# Pairing with Two Edge Strands Around an Arginine-Bearing Helix

An arginine on a surface helix is the most distinctive residue of this site: long, positively charged, and set between two exposed stretches of strand. It belongs to a bacterial amino-acid acetyltransferase, an enzyme that moves an acetyl group onto an amino acid. The structures and the binding outcomes below all come from computation; none has been measured in an assay.

Target sequence: MTLTIRAARPGDLVAIQALLSSAGLPLQGVTEHLPHFHVAEQAGALLAVAGLEVYATGGLLRSVAVAEKVKGLGVGSNLVRRVLAQADEDRLPALYLLTTTAADYFPRFGFVRIDRGMLPPELNSSEELRGACPASAIVMRRSSSESVGGS

Starting binder, a 72-residue minibinder: DKFKWWATLEGGKLNLLVKPPGSKDWILIAANATPEEAKKAFLEVLSKYMSKEEAEEFFEKILKEVEEHYGQ

Folding the sequences together gives this model.
Amino acid sequence: MTLTIRAARPGDLVAIQALLSSAGLPLQGVTEHLPHFHVAEQAGALLAVAGLEVYATGGLLRSVAVAEKVKGLGVGSNLVRRVLAQADEDRLPALYLLTTTAADYFPRFGFVRIDRGMLPPELNSSEELRGACPASAIVMRRSSSESVGGS
Amino acid sequence: DKFKWWATLEGGKLNLLVKPPGSKDWILIAANATPEEAKKAFLEVLSKYMSKEEAEEFFEKILKEVEEHYGQ
Repeated sequence: MTLTIRAARPGDLVAIQALLSSAGLPLQGVTEHLPHFHVAEQAGALLAVAGLEVYATGGLLRSVAVAEKVKGLGVGSNLVRRVLAQADEDRLPALYLLTTTAADYFPRFGFVRIDRGMLPPELNSSEELRGACPASAIVMRRSSSESVGGS
Repeated sequence: DKFKWWATLEGGKLNLLVKPPGSKDWILIAANATPEEAKKAFLEVLSKYMSKEEAEEFFEKILKEVEEHYGQ
């Protein structure tokens, strides 16, 4: 069965929220930013989600979750890589994320830890940052490209 | 109008996605796969869109570009 990565659709919202809840991840801001979310699906089943909040000064990567049955198979990492590639195609100047538990995961995509004061002020309007993410969360910024593409 | 492709090569393992012409969806062809495994999956999927010979040529072009990008 073919696994596809695509932009989220309004009809995905319930399944996205279920996956995020089962992963213990916040739901704040998901509906507002859904057009910039991506999903991995197979045979109608949503297997992974990765979200992006887009601002003029950069993007906030958020809501990365993978269904338990497909963990360790590269589905989540390739979904993240596709989201990052889309951000590059859209010429976002930088990408950021906050994490409490996954700081060792994201360096493989070019993220490095930065001080929270280095976040662009515009990102402070994020519902996730204001209500869902603890002050102790590690802030990371993407610093490099790892991929190649063509047509 | 054309297939788009996107790839990484990490520790001899290939991640490969393709997007068929006119589609908004990316197909995950290979995740953390050897080039041999990736080629098999690529041909299986791409044969729906082109001849086997065309798909083989396309895969070899992709692999060459990826290997050159990652330091051949």

The arginine is the target's R81, and its helix also carries N78, R82 and A85. On one side lies the target strand with L3, T4 and I5; on the other, the one with V148, G149 and G150. The binder's strand 1 pairs with the V148 side, its strand 3 pairs with the L3 side, and its helix 2 reaches V148 and E146. Each design below is compared with the working design, which changes only when a new design is predicted to bind more tightly.

## Strand 1, over the arginine helix

The first design combines W6->L, E65->K and H69->Y. In the starting binder, W6 on strand 1 packs against the target's R81, A85 and S147 and hydrogen-bonds to S147. On helix 2, E65 has no steady target contact, while H69 packs against V148. The new design is predicted to bind much more tightly, and it becomes the working design. L6 keeps the packing but not the hydrogen bond, Y69 stays on V148, and K65 still touches nothing steadily. The binder's E10 also loses its salt bridge with R81. These contacts do not explain so large a gain, and the three substitutions cannot be credited separately.

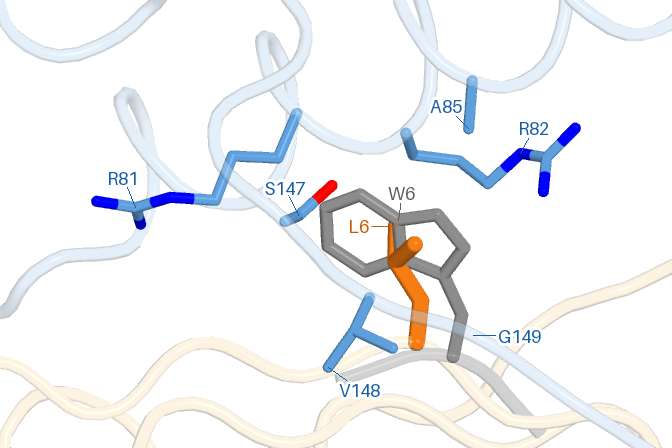
Close-up of W6->L, with the old side chain in gray, the new one in orange, and the target's R81, R82, A85, S147, V148 and G149 in blue. The close-ups each come from a single predicted structure, whose polar contacts are dashed; a bond that most other predictions lack is treated as absent in the text.

Next come L6->Q, E10->R and N15->R. L6 covers R81, A85 and S147; E10, also on strand 1, has no steady contact now; N15 on strand 2 packs against and hydrogen-bonds to the target's N78. This design is predicted to bind much more weakly. The model finds no reliable placement for it, so its new contacts cannot be read. One likely problem is charge, since two added arginines would sit near the target's own R81.

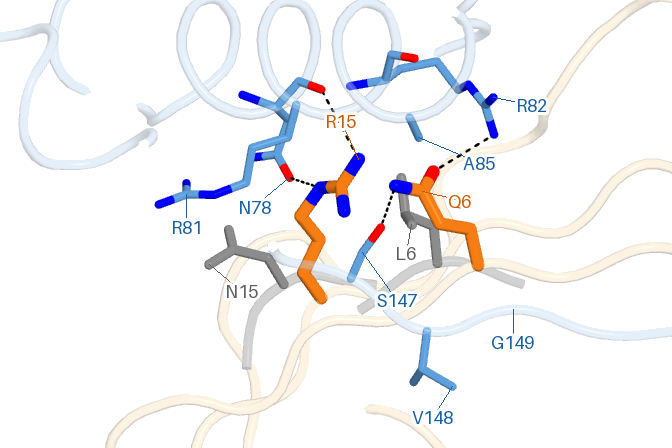
Close-up of L6->Q and N15->R near the target's N78, R81, R82, A85, S147, V148 and G149.

K4->E and W5->Y both fall on strand 1. K4 lies only at the margin of G150 and S151, whereas W5 packs across V148, G149, G150 and S151 and pairs backbone to backbone with G150. Together they are predicted to bind more weakly. Y5 keeps all of W5's listed contacts, but E4 now sits near the target's E89, a like charge. That repulsion may contribute, as may tyrosine's smaller ring system; the pair does not separate them.

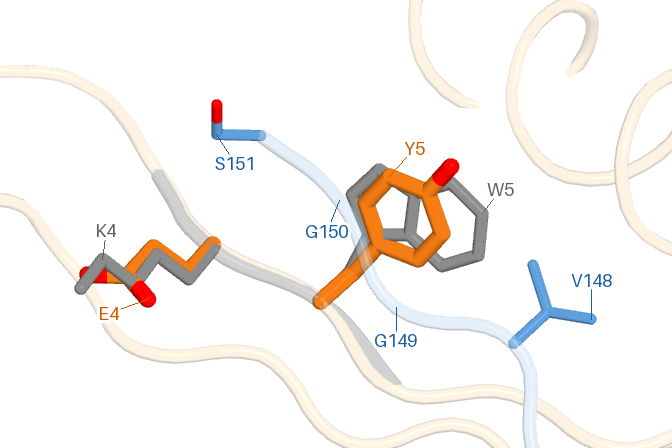
Close-up of W5->Y and K4->E beside the target's V148, G149, G150 and S151.

## Strand 3, along L3 and N78

Here K4->Q accompanies L28->N. L28, on strand 3, pairs through its backbone with the target's L3 and packs its side chain on L3 and N78. The design is predicted to bind much more weakly. N28 keeps the backbone pairing and the contact with L3, and gains a hydrogen bond to N78, while Q4 remains marginal. Nearby, the binder's N15 gives up N78 and packs on R81 instead. A polar side chain is probably a poorer partner for the nonpolar L3, and the new hydrogen bond does not make up for it.

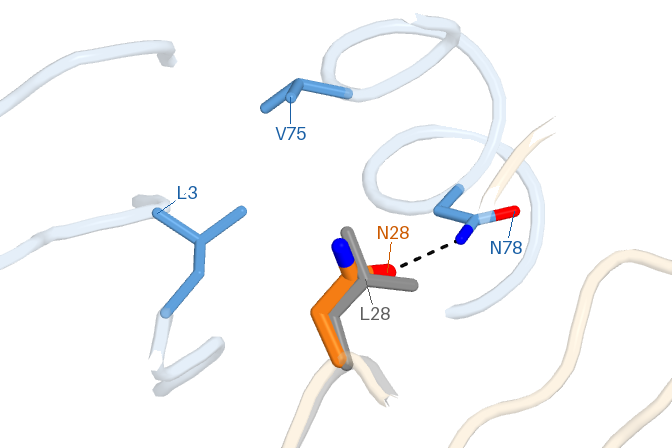
Close-up of L28->N with the target's L3, V75 and N78.

The following design carries K4->S, A7->S and N32->D. A7 on strand 1 pairs with V148 through its backbone; K4 is marginal, and N32, in a loop, only skims L73 and G74. Predicted binding is essentially unchanged, so the working design stays. S7 preserves the pairing, and S4 and D32 remain peripheral. Presumably serine is small enough to leave that backbone contact alone.

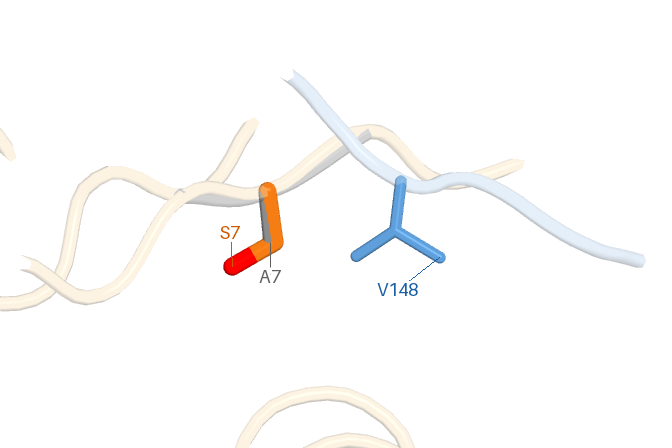
Close-up of A7->S at the target's V148.

A7->G, L28->M and Y69->F are tried together, touching the V148 pairing, the L3 and N78 contact, and the helix 2 packing on V148. Again the prediction barely moves, and nothing is carried forward. G7 still pairs with V148, M28 reaches I5 and V75 as well as L3 and N78, and F69 packs on S147 and V148. Methionine is nonpolar like leucine, which may be why it is tolerated.

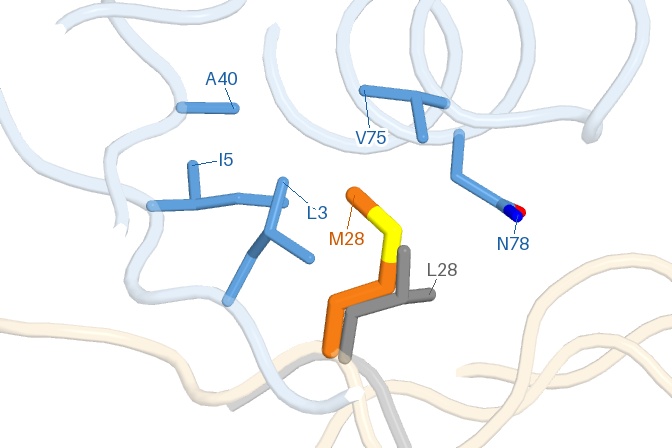
Close-up of L28->M among the target's L3, I5, A40, V75 and N78.

## The charged rim and the N78 contact

L6->E puts an acid where leucine packs on R81, A85 and S147. It arrives with F58->L, on helix 2 with no steady target contact, and Y69->H, at the V148 packing site. This design is predicted to bind about as tightly as the working design, which therefore stands. E6 loses the leucine's packing but forms a salt bridge with the target's R82, though it also lies near the like-charged E89. H69 still packs on V148, and L58 makes no steady contact. The salt bridge may offset the lost packing.

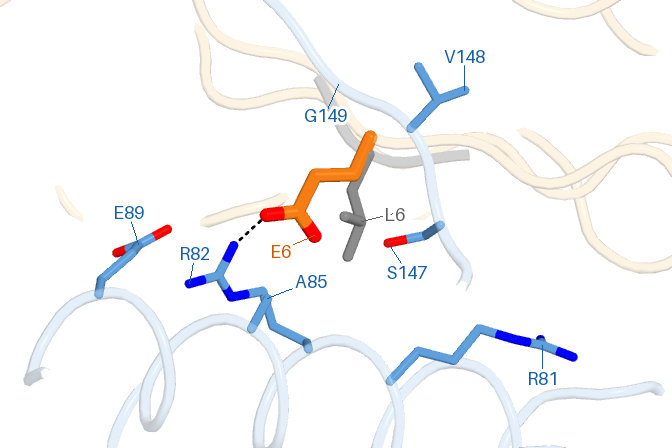
Close-up of L6->E with the target's R81, R82, A85, E89, S147, V148 and G149.

D25->N, A31->R and Y70->F alter three separate places. D25, in a loop, packs on the target's T4 and R6; A31, in another loop, packs on G74; Y70 on helix 2 hydrogen-bonds to the backbone of E146 and S147. The combination is predicted to bind much more weakly, with no dependable placement from which to read contacts. Phenylalanine lacks the hydroxyl needed for Y70's hydrogen bonds, a plausible part of the loss, but the other two changes could matter as much.

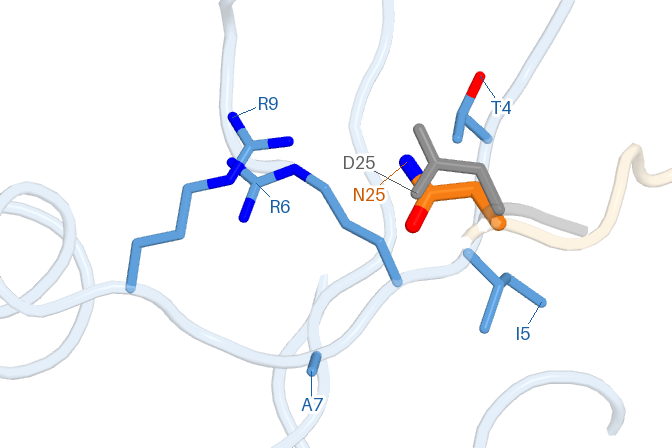
Close-up of D25->N, laid onto the earlier design's pose, near the target's T4, I5, R6, A7 and R9.

With N15->Y and N32->M, the strand 2 residue that holds N78 changes alongside the loop residue skimming L73 and G74. The result is predicted to bind much more weakly. Y15 packs on G74 and N78 but loses the hydrogen bond, and M32 has no steady contact. E10 gains salt bridges with the target's R81 and R108, yet L6 loses all its packing on R81, A85 and S147. The bulk of tyrosine may shift the binder enough to cause this.

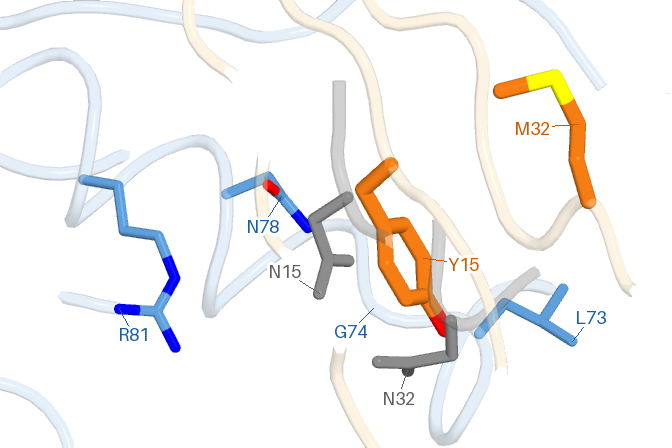
Close-up of N15->Y and N32->M by the target's L73, G74, N78 and R81.

N15->D, L28->K and Y69->E come as a set, altering the N78 hydrogen bond, the packing on L3 and N78, and the packing on V148. This design, too, is predicted to bind much more weakly, and the model offers no trustworthy arrangement. Placing charge at positions 28 and 69, where nonpolar contact dominates, is a likely cost; the share due to D15 is unknown.

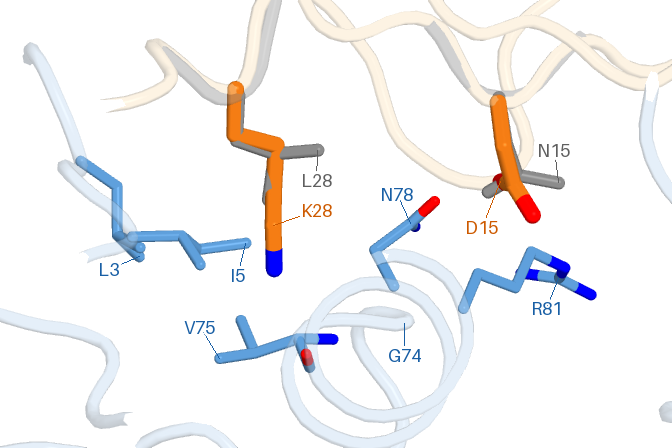
Close-up of L28->K and N15->D, laid onto the earlier design's pose, near the target's L3, I5, G74, V75, N78 and R81.

## Tryptophans, and the loop at G74

F3->Y, W5->L and A31->Y are next. F3, in the loop before strand 1, lies at the edge of G150 and S151; W5 covers V148 through S151; A31 packs on G74. Predicted binding is much weaker, and the modelled interface is too uncertain to describe. Leucine offers less surface than tryptophan to cover the target's glycines, which may be one cause among the three.

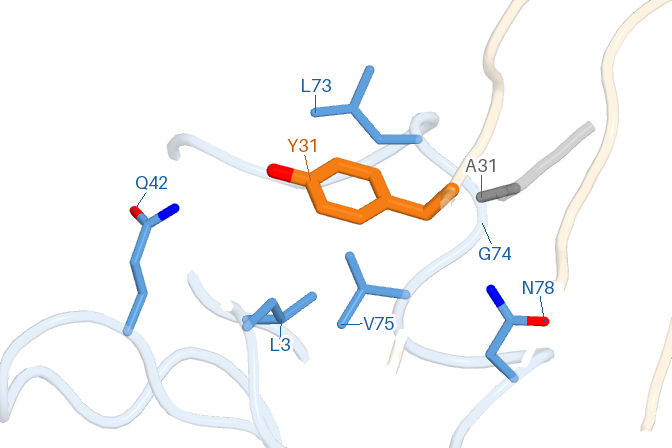
Close-up of A31->Y around the target's L3, Q42, L73, G74, V75 and N78.

K4->E returns, now with W26->Y. W26 on strand 3 pairs with the target's I5 through its backbone and packs its side chain on R82. The design is predicted to bind much more weakly, again without a settled placement. Tyrosine's smaller aromatic surface may cover R82 less well, though E4 is also present in a design already predicted to bind more weakly.

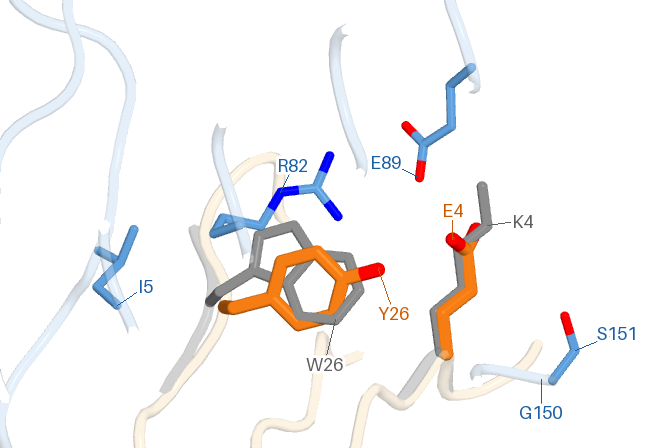
Close-up of W26->Y and K4->E, laid onto the earlier design's pose, near the target's I5, R82, E89, G150 and S151.

K4->A, A7->L and L28->M revisit the strand 1 margin, the V148 pairing and the L3 contact. Together they are predicted to bind more weakly. L7 keeps its backbone pairing, A4 stays marginal, and M28 packs on L3, V75 and N78. E10 regains a salt bridge with R81, while A31 loses G74. Since methionine at 28 is tolerated in another combination, the larger side chain at 7 is a possible culprit, not a proven one.

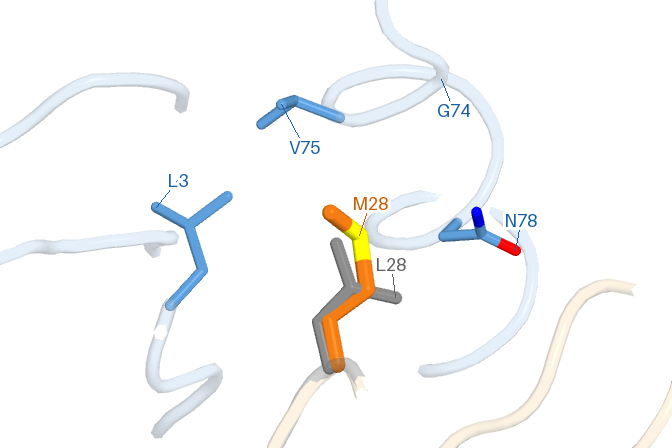
Close-up of L28->M with the target's L3, G74, V75 and N78.

L17->H and A31->V pair a strand 2 residue that packs on N78 with the loop residue at G74. Predicted binding falls by a large margin. H17 hydrogen-bonds to N78 and packs on both N78 and R82, and V31 stays on G74, but L6 loses its packing on R81 and A85. That loss fits the weaker prediction, although the contacts do not show which substitution causes it.

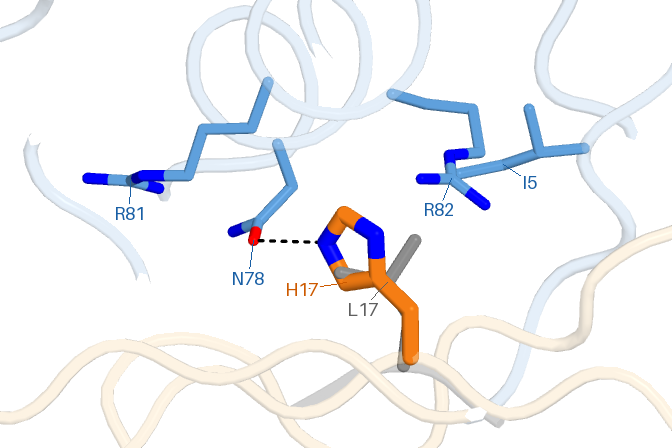
Close-up of L17->H near the target's I5, N78, R81 and R82.

## Both edge strands and helix 2

A7->W, L28->T and Y70->V affect the V148 pairing, the packing on L3 and N78, and the hydrogen bonds to the backbone of E146 and S147. This design is predicted to bind much more weakly, and its contacts cannot be assigned with confidence. Tryptophan is far larger than the alanine it replaces, so crowding beside V148 is one possible reason.

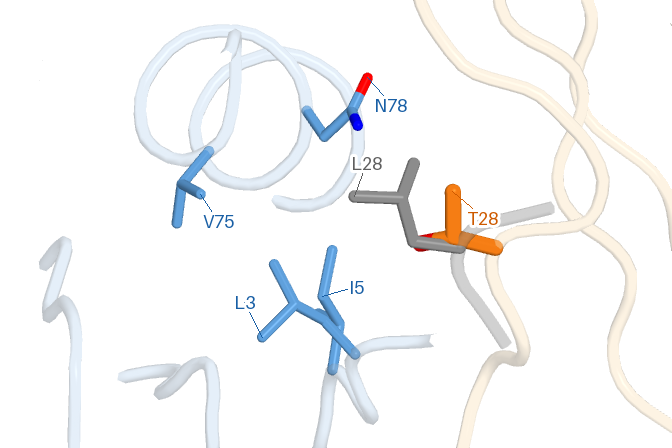
Close-up of L28->T with the target's L3, I5, V75 and N78.

L6->K, T8->N and L28->I follow. L6 packs on R81, A85 and S147; T8, also on strand 1, packs on R81 and S147; L28 holds L3 and N78. The outcome is a much weaker predicted binder, with no reliable pose. Lysine at 6 would bring positive charge towards R81 and R82, a likely source of repulsion.

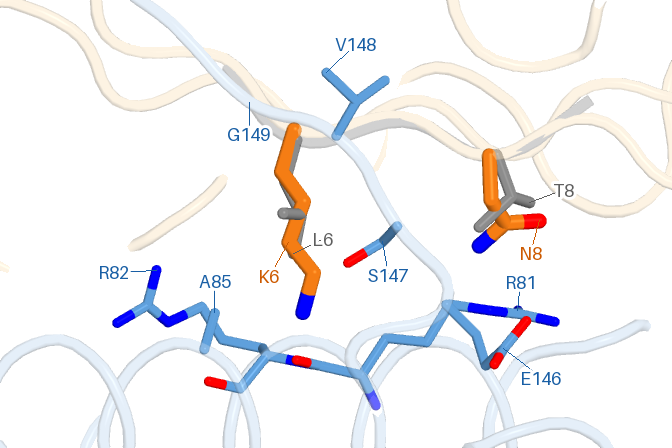
Close-up of L6->K and T8->N, laid onto the earlier design's pose, near the target's R81, R82, A85, E146, S147, V148 and G149.

L28->F and Y70->W enlarge the side chain on L3 and N78 and replace the tyrosine bound to the backbone of E146 and S147. They are predicted to bind more weakly. F28 keeps its pairing and packs on L3, G74, V75 and N78, but W70 only packs on E146, and N15 leaves N78 for R81. Losing the hydrogen bonds of Y70 and N15 may outweigh the wider packing of F28.

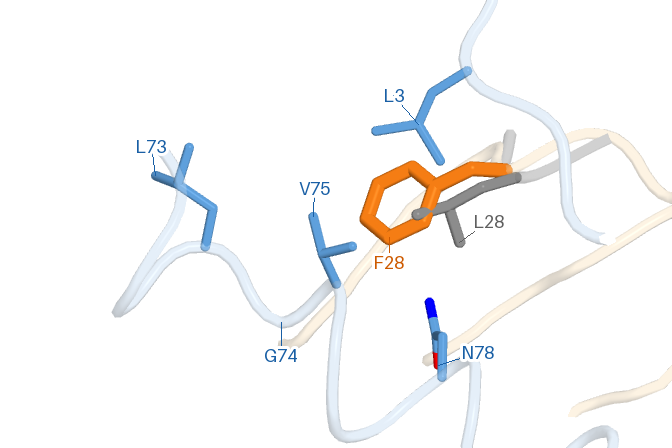
Close-up of L28->F among the target's L3, L73, G74, V75 and N78.

F3->W and K19->R lie mostly outside the contact area: F3 only skirts G150 and S151, and K19 on strand 2 has no steady target contact. The pair is predicted to bind more tightly and becomes the working design. W3 remains marginal, R19 still touches nothing steadily, and L17 even loses its packing on N78. The contacts leave this gain unexplained.

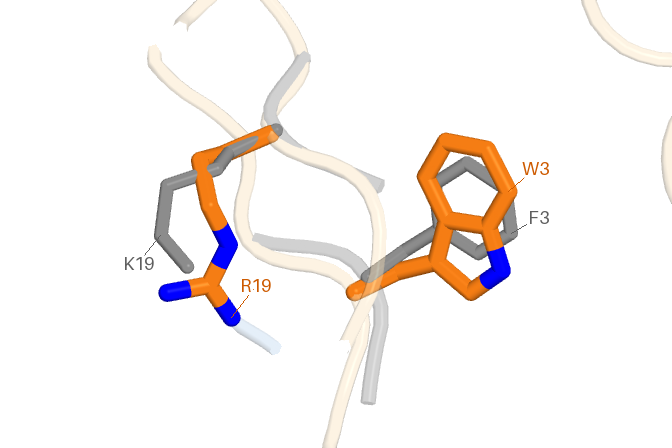
Close-up of F3->W and K19->R, where no target residue is close enough to be drawn.

Against this updated working design, A7->H and A30->L are introduced. A7 pairs with V148 through its backbone, and A30 on strand 3 lies at the margin of N78. The new design is predicted to bind much more weakly. H7 has no steady contact, L30 only skims M1, W5 loses V148 and its pairing with G150, and L6 loses S147. The larger histidine may disturb the strand pairing, though A30->L could share the blame.

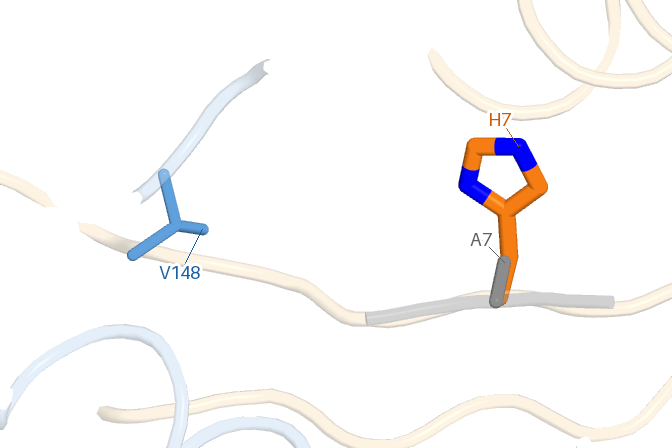
Close-up of A7->H at the target's V148.

## The whole interface

The best design overall combines W6->L, E65->K and H69->Y with F3->W and K19->R. It is predicted to bind much more tightly than the starting binder.

Final binder: DKWKWLATLEGGKLNLLVRPPGSKDWILIAANATPEEAKKAFLEVLSKYMSKEEAEEFFEKILKKVEEYYGQ

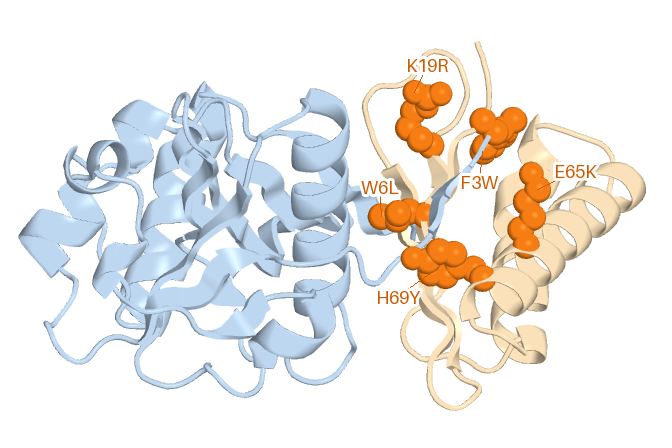
The whole final complex, with the target in pale blue, the binder in pale orange, and the side chains that differ from the start as orange spheres.

## What this target wants from a binder

The predictions favor a binder that extends both exposed target strands. On the V148 side, W5 and A7 carry the pairing. Position 5 favors tryptophan's broad surface, since tyrosine and leucine appear only in weaker designs. Position 7 favors a small residue: serine and glycine are tolerated, while leucine, tryptophan and histidine all accompany losses.

On the L3 side, W26 pairs with I5 and covers R82, and its one replacement, tyrosine, comes with a large loss. Position 28 favors leucine, or methionine in one of two combinations. Asparagine, lysine and threonine fare poorly there, but so do isoleucine and phenylalanine, so being nonpolar is not enough.

Over the arginine helix, position 6 accepts leucine or, in one combination, glutamate; lysine and glutamine appear only in failing sets. N15 is best kept for its hydrogen bond to N78, and added positive charge near R81 and R82 is best avoided. On helix 2, Y70 is worth keeping for its hydrogen bonding to the target's backbone, while position 69 tolerates tyrosine, phenylalanine or histidine against V148, but glutamate appears only in a failing set. A31 is best left small beside G74.

Most of these lessons rest on substitutions made together, so they are leanings rather than rules. The gains at the margins, around positions 3 and 19, remain unexplained by contacts.